Designing a minibinder against a Streptomyces NUDIX hydrolase

The target is a NUDIX hydrolase from Streptomyces, with this sequence: MPPLPPPRTVYSGVLLNPRDEVLVVHHKDAPGGVYDLPGVTPDADDNGWIGLAAAIKTATGLEVNVGRLLATEWAPADPQTRTPAYRHRVRYCGRVPQHRRIILGGGLDHYRWLAADAVAEHCGLAARRIQHALKVQRSGGKVDPRNLSSVTSGVAEV

The starting binder: MKELAKILLKELNENADEDTVDFIAYVLMTKFGVDDSGTMNVIVSTDPESIKKLKEILEKLAQ

Every structure and outcome here comes from a model's prediction, and none from an experiment.

1. Is the binder predicted to be better, worse or equivalent with glycine in place of Ala25, lysine in place of Asp35 and serine in place of Thr39? Far better. Position 25 only grazes the target's Trp74, before and after, and position 35 makes no lasting contact. Ser39 now brushes the target's Arg128, and the binder's unchanged Asp36 gains packing and a salt bridge with that arginine. This charge pairing may explain the gain, though no single mutation can take the credit. The variant becomes the reference, the best design so far, on which the next round builds.

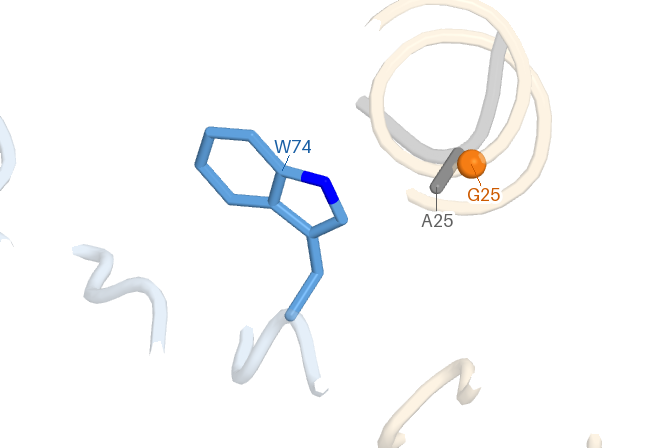
Glycine in place of Ala25 near the target's Trp74, with the old side chain gray, the new one orange and target residues blue. In every panel, a dashed line is a polar contact in that particular model; some don't hold up in repeat predictions, and the text doesn't count them.

2. Does glutamine in place of the binder's Asn41 reduce predicted affinity? Yes, sharply. From its loop, Asn41 hydrogen-bonds to the target's Glu73 and packs against Glu73 and Ala75. Glutamine keeps the packing but loses the hydrogen bond, and the binder shifts on the target. One extra methylene apparently carries the same amide past its partner. The reference stands.

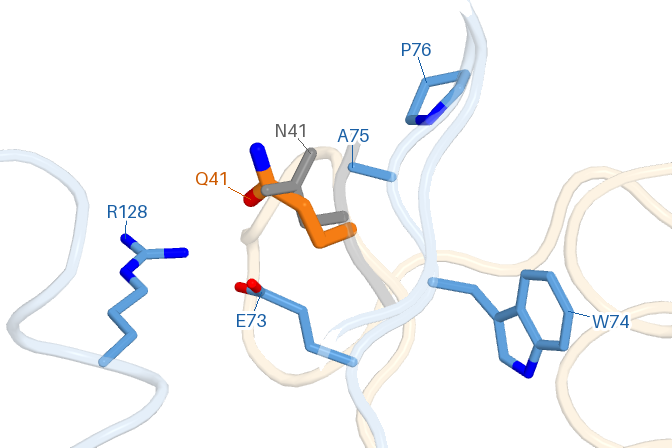
Glutamine in place of Asn41, with the target's Glu73, Trp74, Ala75, Pro76 and Arg128.

3. If the binder carried alanine in place of Gly25, alanine in place of Ser37 and glutamate in place of Ser45, would its predicted binding get stronger? No, it would weaken greatly, leaving no reliable bound structure. Gly25 and Ser37 hardly meet the target, whereas Ser45 hydrogen-bonds to both the backbone of the target's Leu70 and its His132. A long, charged side chain may not fit there, which makes Glu45 the leading suspect. None of the three is kept.

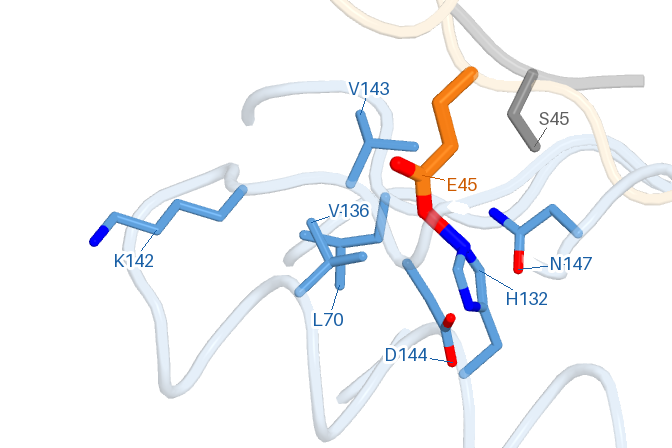
Glutamate in place of Ser45, with target residues including Leu70, His132 and Val136.

4. True or false: with leucine in place of Ile43, glutamate in place of Ser45 and leucine in place of Ser50, is the binder predicted to hold less tightly than the reference? True, much less tightly, and its placement becomes uncertain. Ile43, on the binder's strand, rests against the target's Glu73, Arg128 and His132, and leucine branches differently and favors a strand less. Ser50 only skims the target. Since Glu45 recurs, we cannot pin the loss on either leucine.

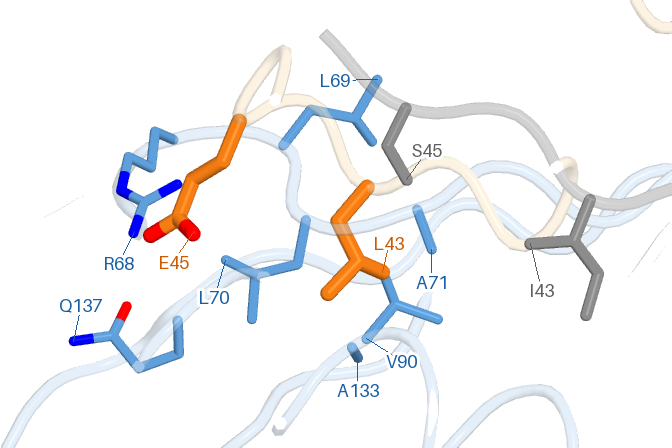
Leucine in place of Ile43 and glutamate in place of Ser45, overlaid on the earlier design's pose, near target residues including Leu69, Leu70 and Ala71.

5. What binding outcome should we expect from glutamate in place of Tyr26, aspartate in place of Ser45 and aspartate in place of Ser50? Likely severe impairment, with no dependable pose. Tyr26, in the binder's second helix, lays its ring against the target's Trp74, and glutamate offers no comparable flat surface. Aspartate at 45 also lacks serine's hydrogen-bond donor. Either change could account for the result, and the reference stays.

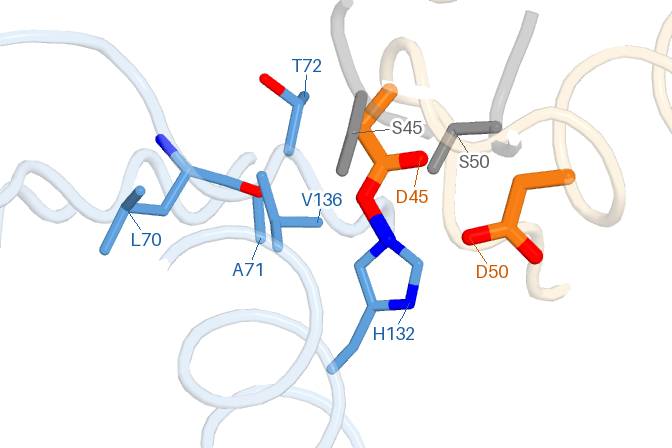
Aspartates in place of Ser45 and Ser50, with the target's Leu70, Ala71, Thr72, His132 and Val136.

6. Do alanine in place of Ser39, isoleucine in place of Met40 and glutamate in place of Val44 make a better, worse or equivalent binder in the prediction? A far worse one, which the model cannot dock convincingly. In the reference, Ser39 brushes the target's Arg128, Met40 leans on its Pro76, and Val44 pairs backbone to backbone with its Thr72. Glutamate has the same backbone groups but suits a strand less than valine, so it may unsettle that pairing.

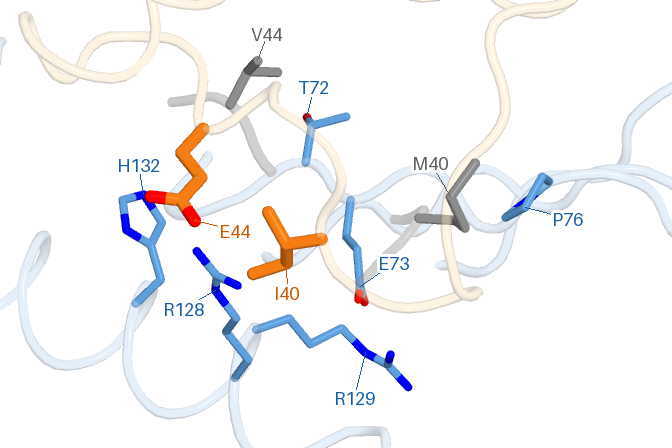
Glutamate in place of Val44 and isoleucine in place of Met40, with target residues including Thr72, Glu73 and Pro76.

7. Is affinity predicted to fall with asparagine in place of Glu18, glutamate in place of Asp19 and serine in place of Thr46? Yes, steeply, and no trustworthy complex emerges. Glu18, in the second helix, packs against the target's Leu69 and forms salt bridges with its Arg89 and Arg91, while the other two residues are peripheral. Asparagine gives up both reach and charge, although we cannot tell whether that causes the loss. The reference is unchanged.

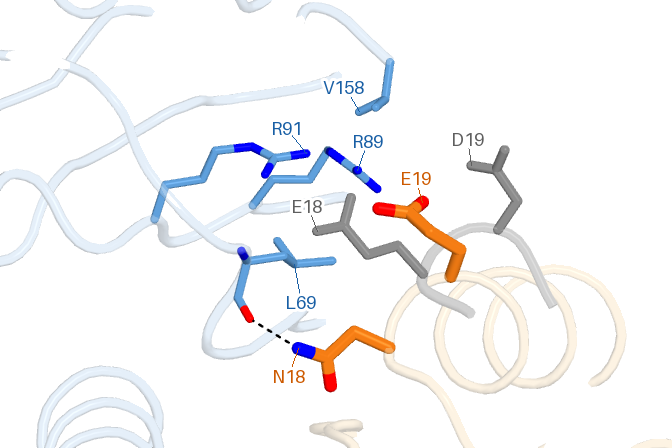
Asparagine in place of Glu18 and glutamate in place of Asp19, with the target's Leu69, Arg89, Arg91 and Val158.

8. Would valine in place of Met29 and glutamate in place of Lys31 strengthen the modelled binding? Yes, it would get stronger. Both lie in the second helix, where position 31 has no stable contact before or after. Val29 keeps methionine's packing on the target's Trp74 and Pro76 but no longer reaches Ala75. Elsewhere, the binder's Ile43 picks up the target's Arg129, Val44 packs on Thr72 and Ser50 hydrogen-bonds to His132, while Asp22 loses its packing on Thr72. Perhaps the smaller side chain lets the binder seat more closely. Both mutations enter the reference.

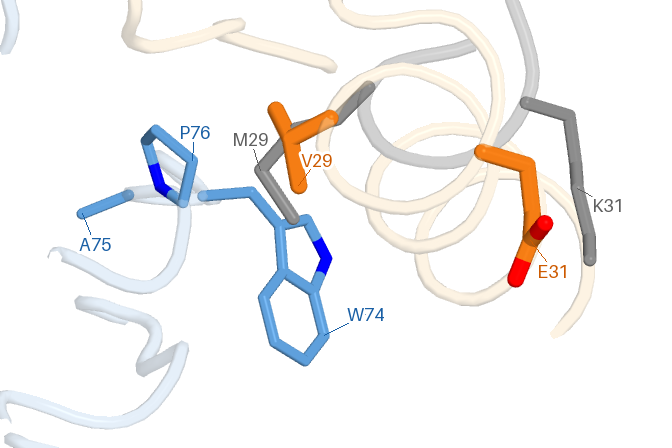
Valine in place of Met29 and glutamate in place of Lys31, with the target's Trp74, Ala75 and Pro76.

9. Is it true that valine in place of the binder's Asp47 loosens predicted binding? False; the variant is predicted to bind more tightly. Either residue packs from this loop against the target's Val136, and a hydrocarbon side chain is plausibly the better neighbor. Yet the binder's Glu18 loses its salt bridges to the target's Arg89 and Arg91, and Ser45 loses its bond to Leu70, so the contacts explain the gain poorly. Val47 is carried forward.

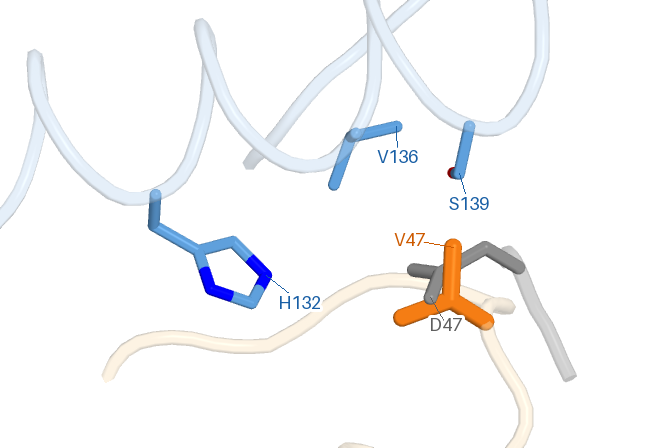
Valine in place of Asp47, with the target's His132, Val136 and Ser139.

10. Relative to the reference, what is expected of threonine in place of Asp36, tyrosine in place of Val42 and aspartate in place of Ser45? Binding is likely much impaired, and the pose is unresolved. Threonine cannot make Asp36's salt bridge to the target's Arg128. Tyrosine adds bulk where Val42 pairs with the backbone of the target's Trp74, and Ser45's bond to His132 is also at risk. With three contact sites altered, the cause remains open.

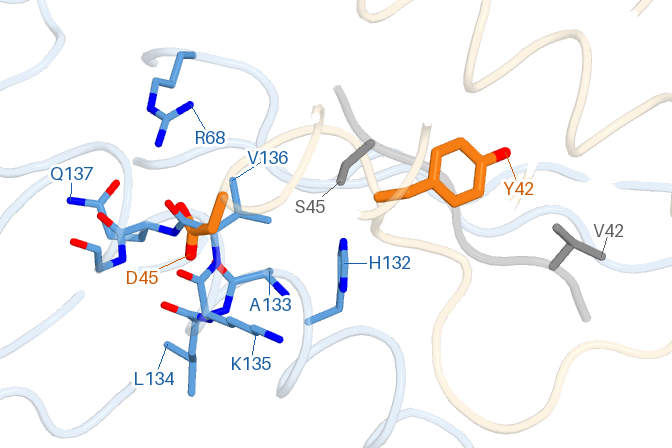
Tyrosine in place of Val42 and aspartate in place of Ser45, overlaid on the earlier design's pose, near target residues including His132, Lys135 and Val136.

11. Better, worse or equivalent: how does the model judge isoleucine in place of Val42, valine in place of Ile43 and lysine in place of Val47? Far worse, with no credible docking. The strand mutations look mild, but valine at 43 leaves less side chain to cover the target's Glu73, Arg128 and His132. Lysine also sets a positive charge by the target's Val136, on a helix already rich in basic residues. Either might hurt, and we keep the reference.

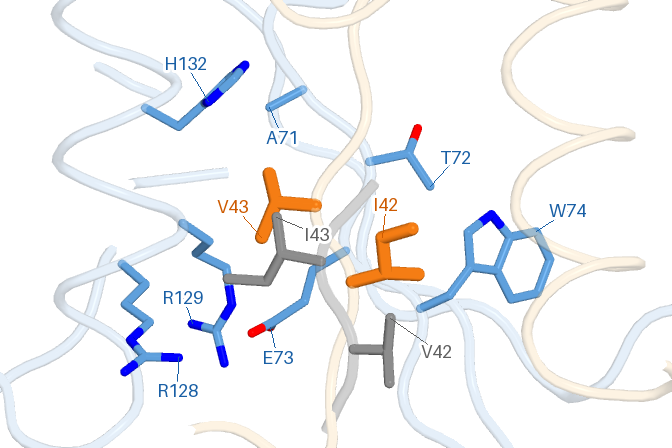
Valine in place of Ile43 and isoleucine in place of Val42, with target residues including Glu73, Trp74, Arg128 and His132.

12. Do aspartate in place of Glu18, serine in place of Asp22 and leucine in place of Ser45 lower the computed affinity? Yes, it seems to drop a long way, and the model finds no firm pose. Asp22, in the second helix, packs on and hydrogen-bonds to the target's Trp74 while forming salt bridges with Arg87 and Arg89. Serine cannot supply that charge, leucine at 45 cannot bond to the target's His132, and a shorter residue at 18 may miss its Leu69. All three are dropped.

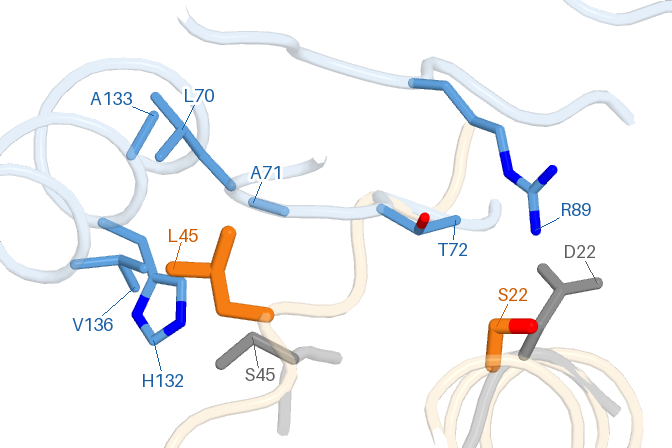
Serine in place of Asp22 and leucine in place of Ser45, overlaid on the earlier design's pose, with target residues including Leu70, Arg89 and His132.

13. With glutamate in place of Asp22, glutamine in place of Tyr26 and threonine in place of Ser37, would binding be predicted to strengthen? No, it would weaken markedly, and the bound arrangement is in doubt. Glutamate preserves the charge facing the target's Arg87 and Arg89 but moves it outward, while glutamine removes the ring that lies against the target's Trp74. Ser37 is marginal, so a disturbed fit around that tryptophan seems the likelier explanation.

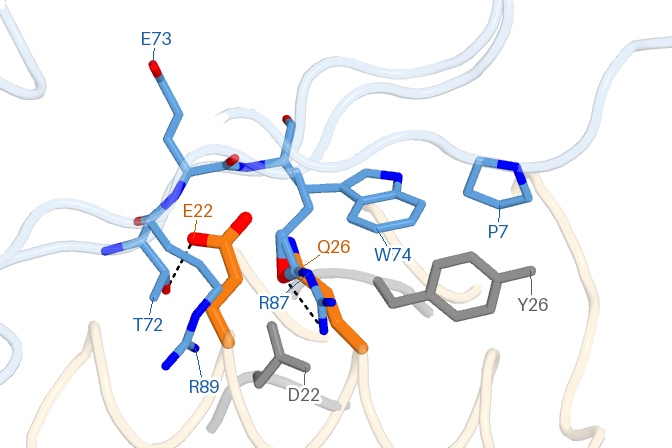
Glutamate in place of Asp22 and glutamine in place of Tyr26, with target residues including Trp74, Arg87 and Arg89.

14. True or false: do arginine in place of Asp22, isoleucine in place of Tyr26 and serine in place of Thr30 leave a weaker predicted binder? True, a far weaker one, with no well-defined position. Arginine brings positive charge to a spot facing the target's Arg87 and Arg89, so repulsion is a natural inference. Isoleucine may also cover the target's Trp74 less well than tyrosine, whereas Thr30 only skims its Ala85. The reference holds.

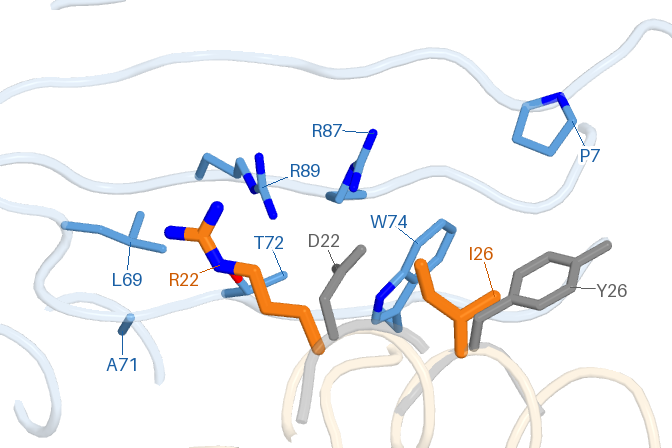
Arginine in place of Asp22 and isoleucine in place of Tyr26, overlaid on the earlier design's pose, with target residues including Trp74, Arg87 and Arg89.

15. What should we expect for binding with alanine in place of the binder's Ser45? Likely a large impairment relative to the reference. Removing the hydroxyl removes the hydrogen bond to the target's His132, and alanine makes only glancing contact with Leu70, Ala71, His132 and Val136. The binder's Asn41 also loses a backbone hydrogen bond to the target's Arg128. This lone mutation suggests that being small is not enough here and that the hydroxyl itself matters. Serine stays.

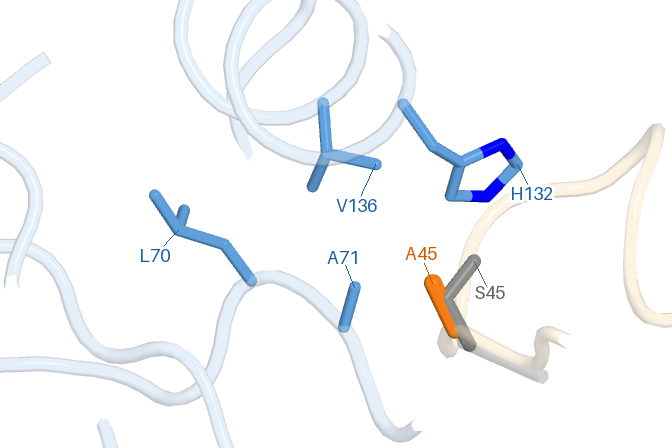
Alanine in place of Ser45, with the target's Leu70, Ala71, His132 and Val136.

16. How do lysine in place of Gly33, proline in place of Met40 and aspartate in place of Val47 fare: a better, worse or equivalent predicted binder? Better. Position 33 stays clear of the target, Pro40 takes over the packing on the target's Pro76, and Asp47 still touches its Val136. The binder's Ser45 and Ser50 regain hydrogen bonds to the target's Leu70 backbone and His132, respectively, while Asp36 and Asn41 lose backbone bonds to Arg128. Proline may stiffen the loop leading into the strand. Since valine beat aspartate when tested alone, the gain could come despite the reversal at 47. All three join the reference.

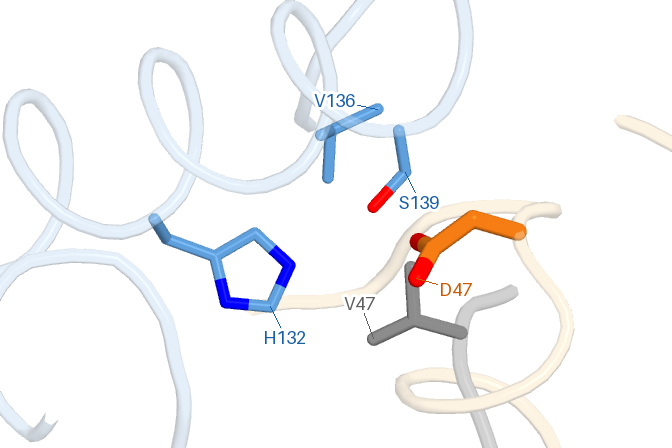
Aspartate in place of Val47, with the target's His132, Val136 and Ser139.

17. Does predicted affinity decline with proline in place of Asp22, glutamine in place of Tyr26 and asparagine in place of Ser39? Yes, heavily, and no convincing complex remains. Proline tends to break helices and cannot reproduce Asp22's salt bridge to the target's Arg87. The ring of Tyr26 no longer covers the target's Trp74, and Ser39, which by now hydrogen-bonds to its Arg128, is replaced too. Any of these might contribute, and none is adopted.

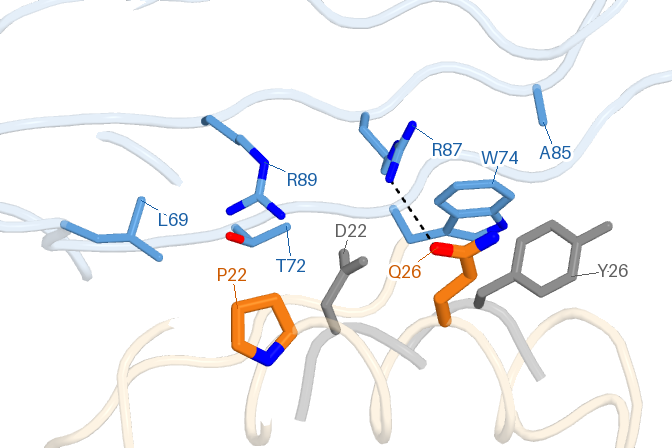
Proline in place of Asp22 and glutamine in place of Tyr26, with target residues including Trp74, Ala85, Arg87 and Arg89.

18. If the binder had glutamate in place of Asn41, arginine in place of Val42 and valine in place of Ser45, would the modelled binding tighten? No, it would be far weaker, with the pose left uncertain. Glutamate puts a like charge beside the target's Glu73, arginine alters a residue paired with the backbone of its Trp74, and valine has no hydroxyl for its Leu70 or His132. The result fits the single mutations at 41 and 45, but tells us little about position 42.

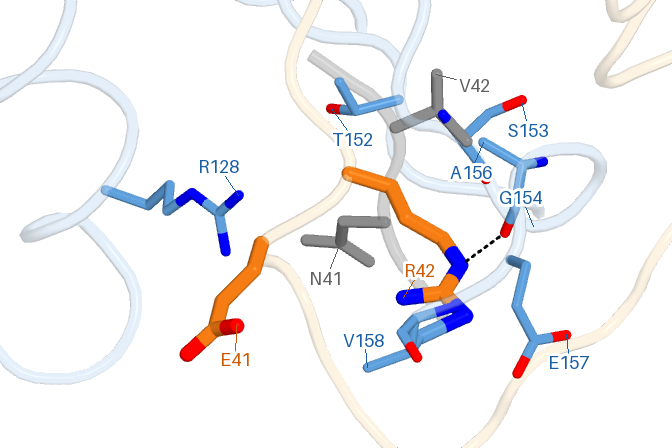
Arginine in place of Val42 and glutamate in place of Asn41, with target residues including Arg128, Glu157 and Val158.

19. Is it true that glutamine in place of the binder's Asp22 is predicted to bind less tightly than the reference? True, it is plainly weaker. Glutamine retains the packing and the backbone hydrogen bond with the target's Trp74 but loses the other hydrogen bond to it. Neutral hydrogen bonds to the target's Arg87 and Arg89 replace the salt bridge to Arg87, and the binder's Ile43 loses touch with the target's Arg129. Aspartate's charge and short reach may both count, so it remains.

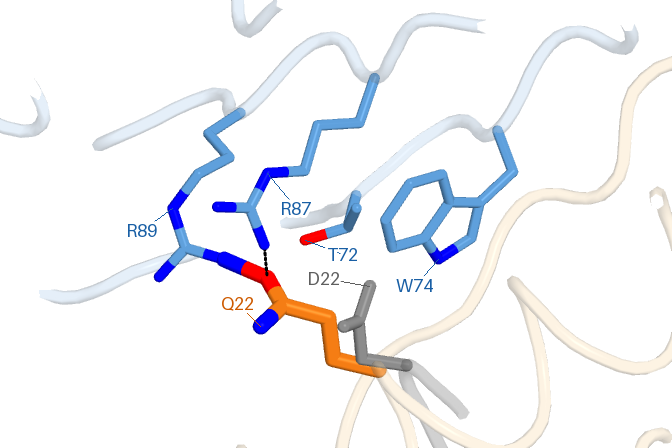
Glutamine in place of Asp22, with the target's Thr72, Trp74, Arg87 and Arg89.

The best design is the one from round 16, predicted to bind far better than the starting binder, with an interface modelled confidently. It differs from the start in Gly25, Val29, Glu31, Lys33, Lys35, Ser39 and Pro40.

Its sequence: MKELAKILLKELNENADEDTVDFIGYVLVTEFKVKDSGSPNVIVSTDPESIKKLKEILEKLAQ

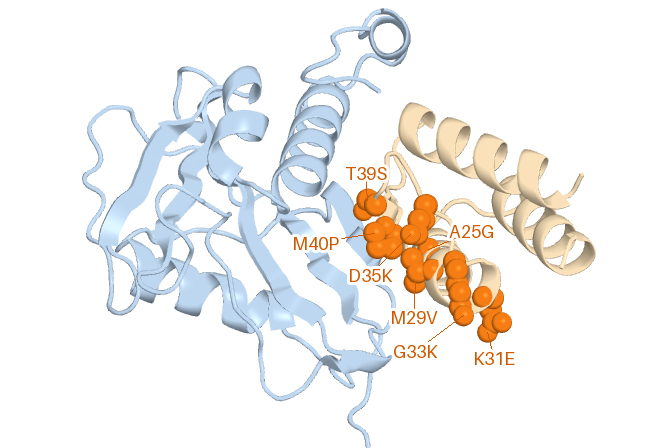
The final complex, with the target pale blue, the binder pale orange and the side chains that differ from the start as orange spheres.

So what does this target want? The predictions favor a short binder strand, with Val42 and Val44 pairing to the backbone of the target's Trp74 and Thr72, and Ile43 covering its Glu73, Arg128, Arg129 and His132. Precise polar residues flank that strand: Asn41 for the target's Glu73, and Ser45 for its Leu70 backbone and His132. Alongside, the binder's second helix surrounds the target's Trp74 with Tyr26, a compact hydrophobic Val29 and a short, acidic Asp22 that also pairs with Arg87. Single mutations support Asn41, Ser45 and Asp22, while the case for Tyr26 and the strand side chains rests on combined changes.

At the edges, the favored design offers Asp36 and Ser39 to the target's Arg128, Pro40 to its Pro76, Ser50 to its His132 and Glu18 to its Leu69. Position 47 accepts aspartate or valine against the target's Val136, with valine ahead in the one direct comparison. The binder's Lys53 sits near the target's Arg128, a like-charge pairing that remains untested.

The predictions argue against lengthening Asn41, removing the hydroxyl of Ser45 or replacing Asp22 with a neutral amide. Less directly, they discourage losing the ring of Tyr26, putting charges into the strand and pointing positive side chains at the target's arginines.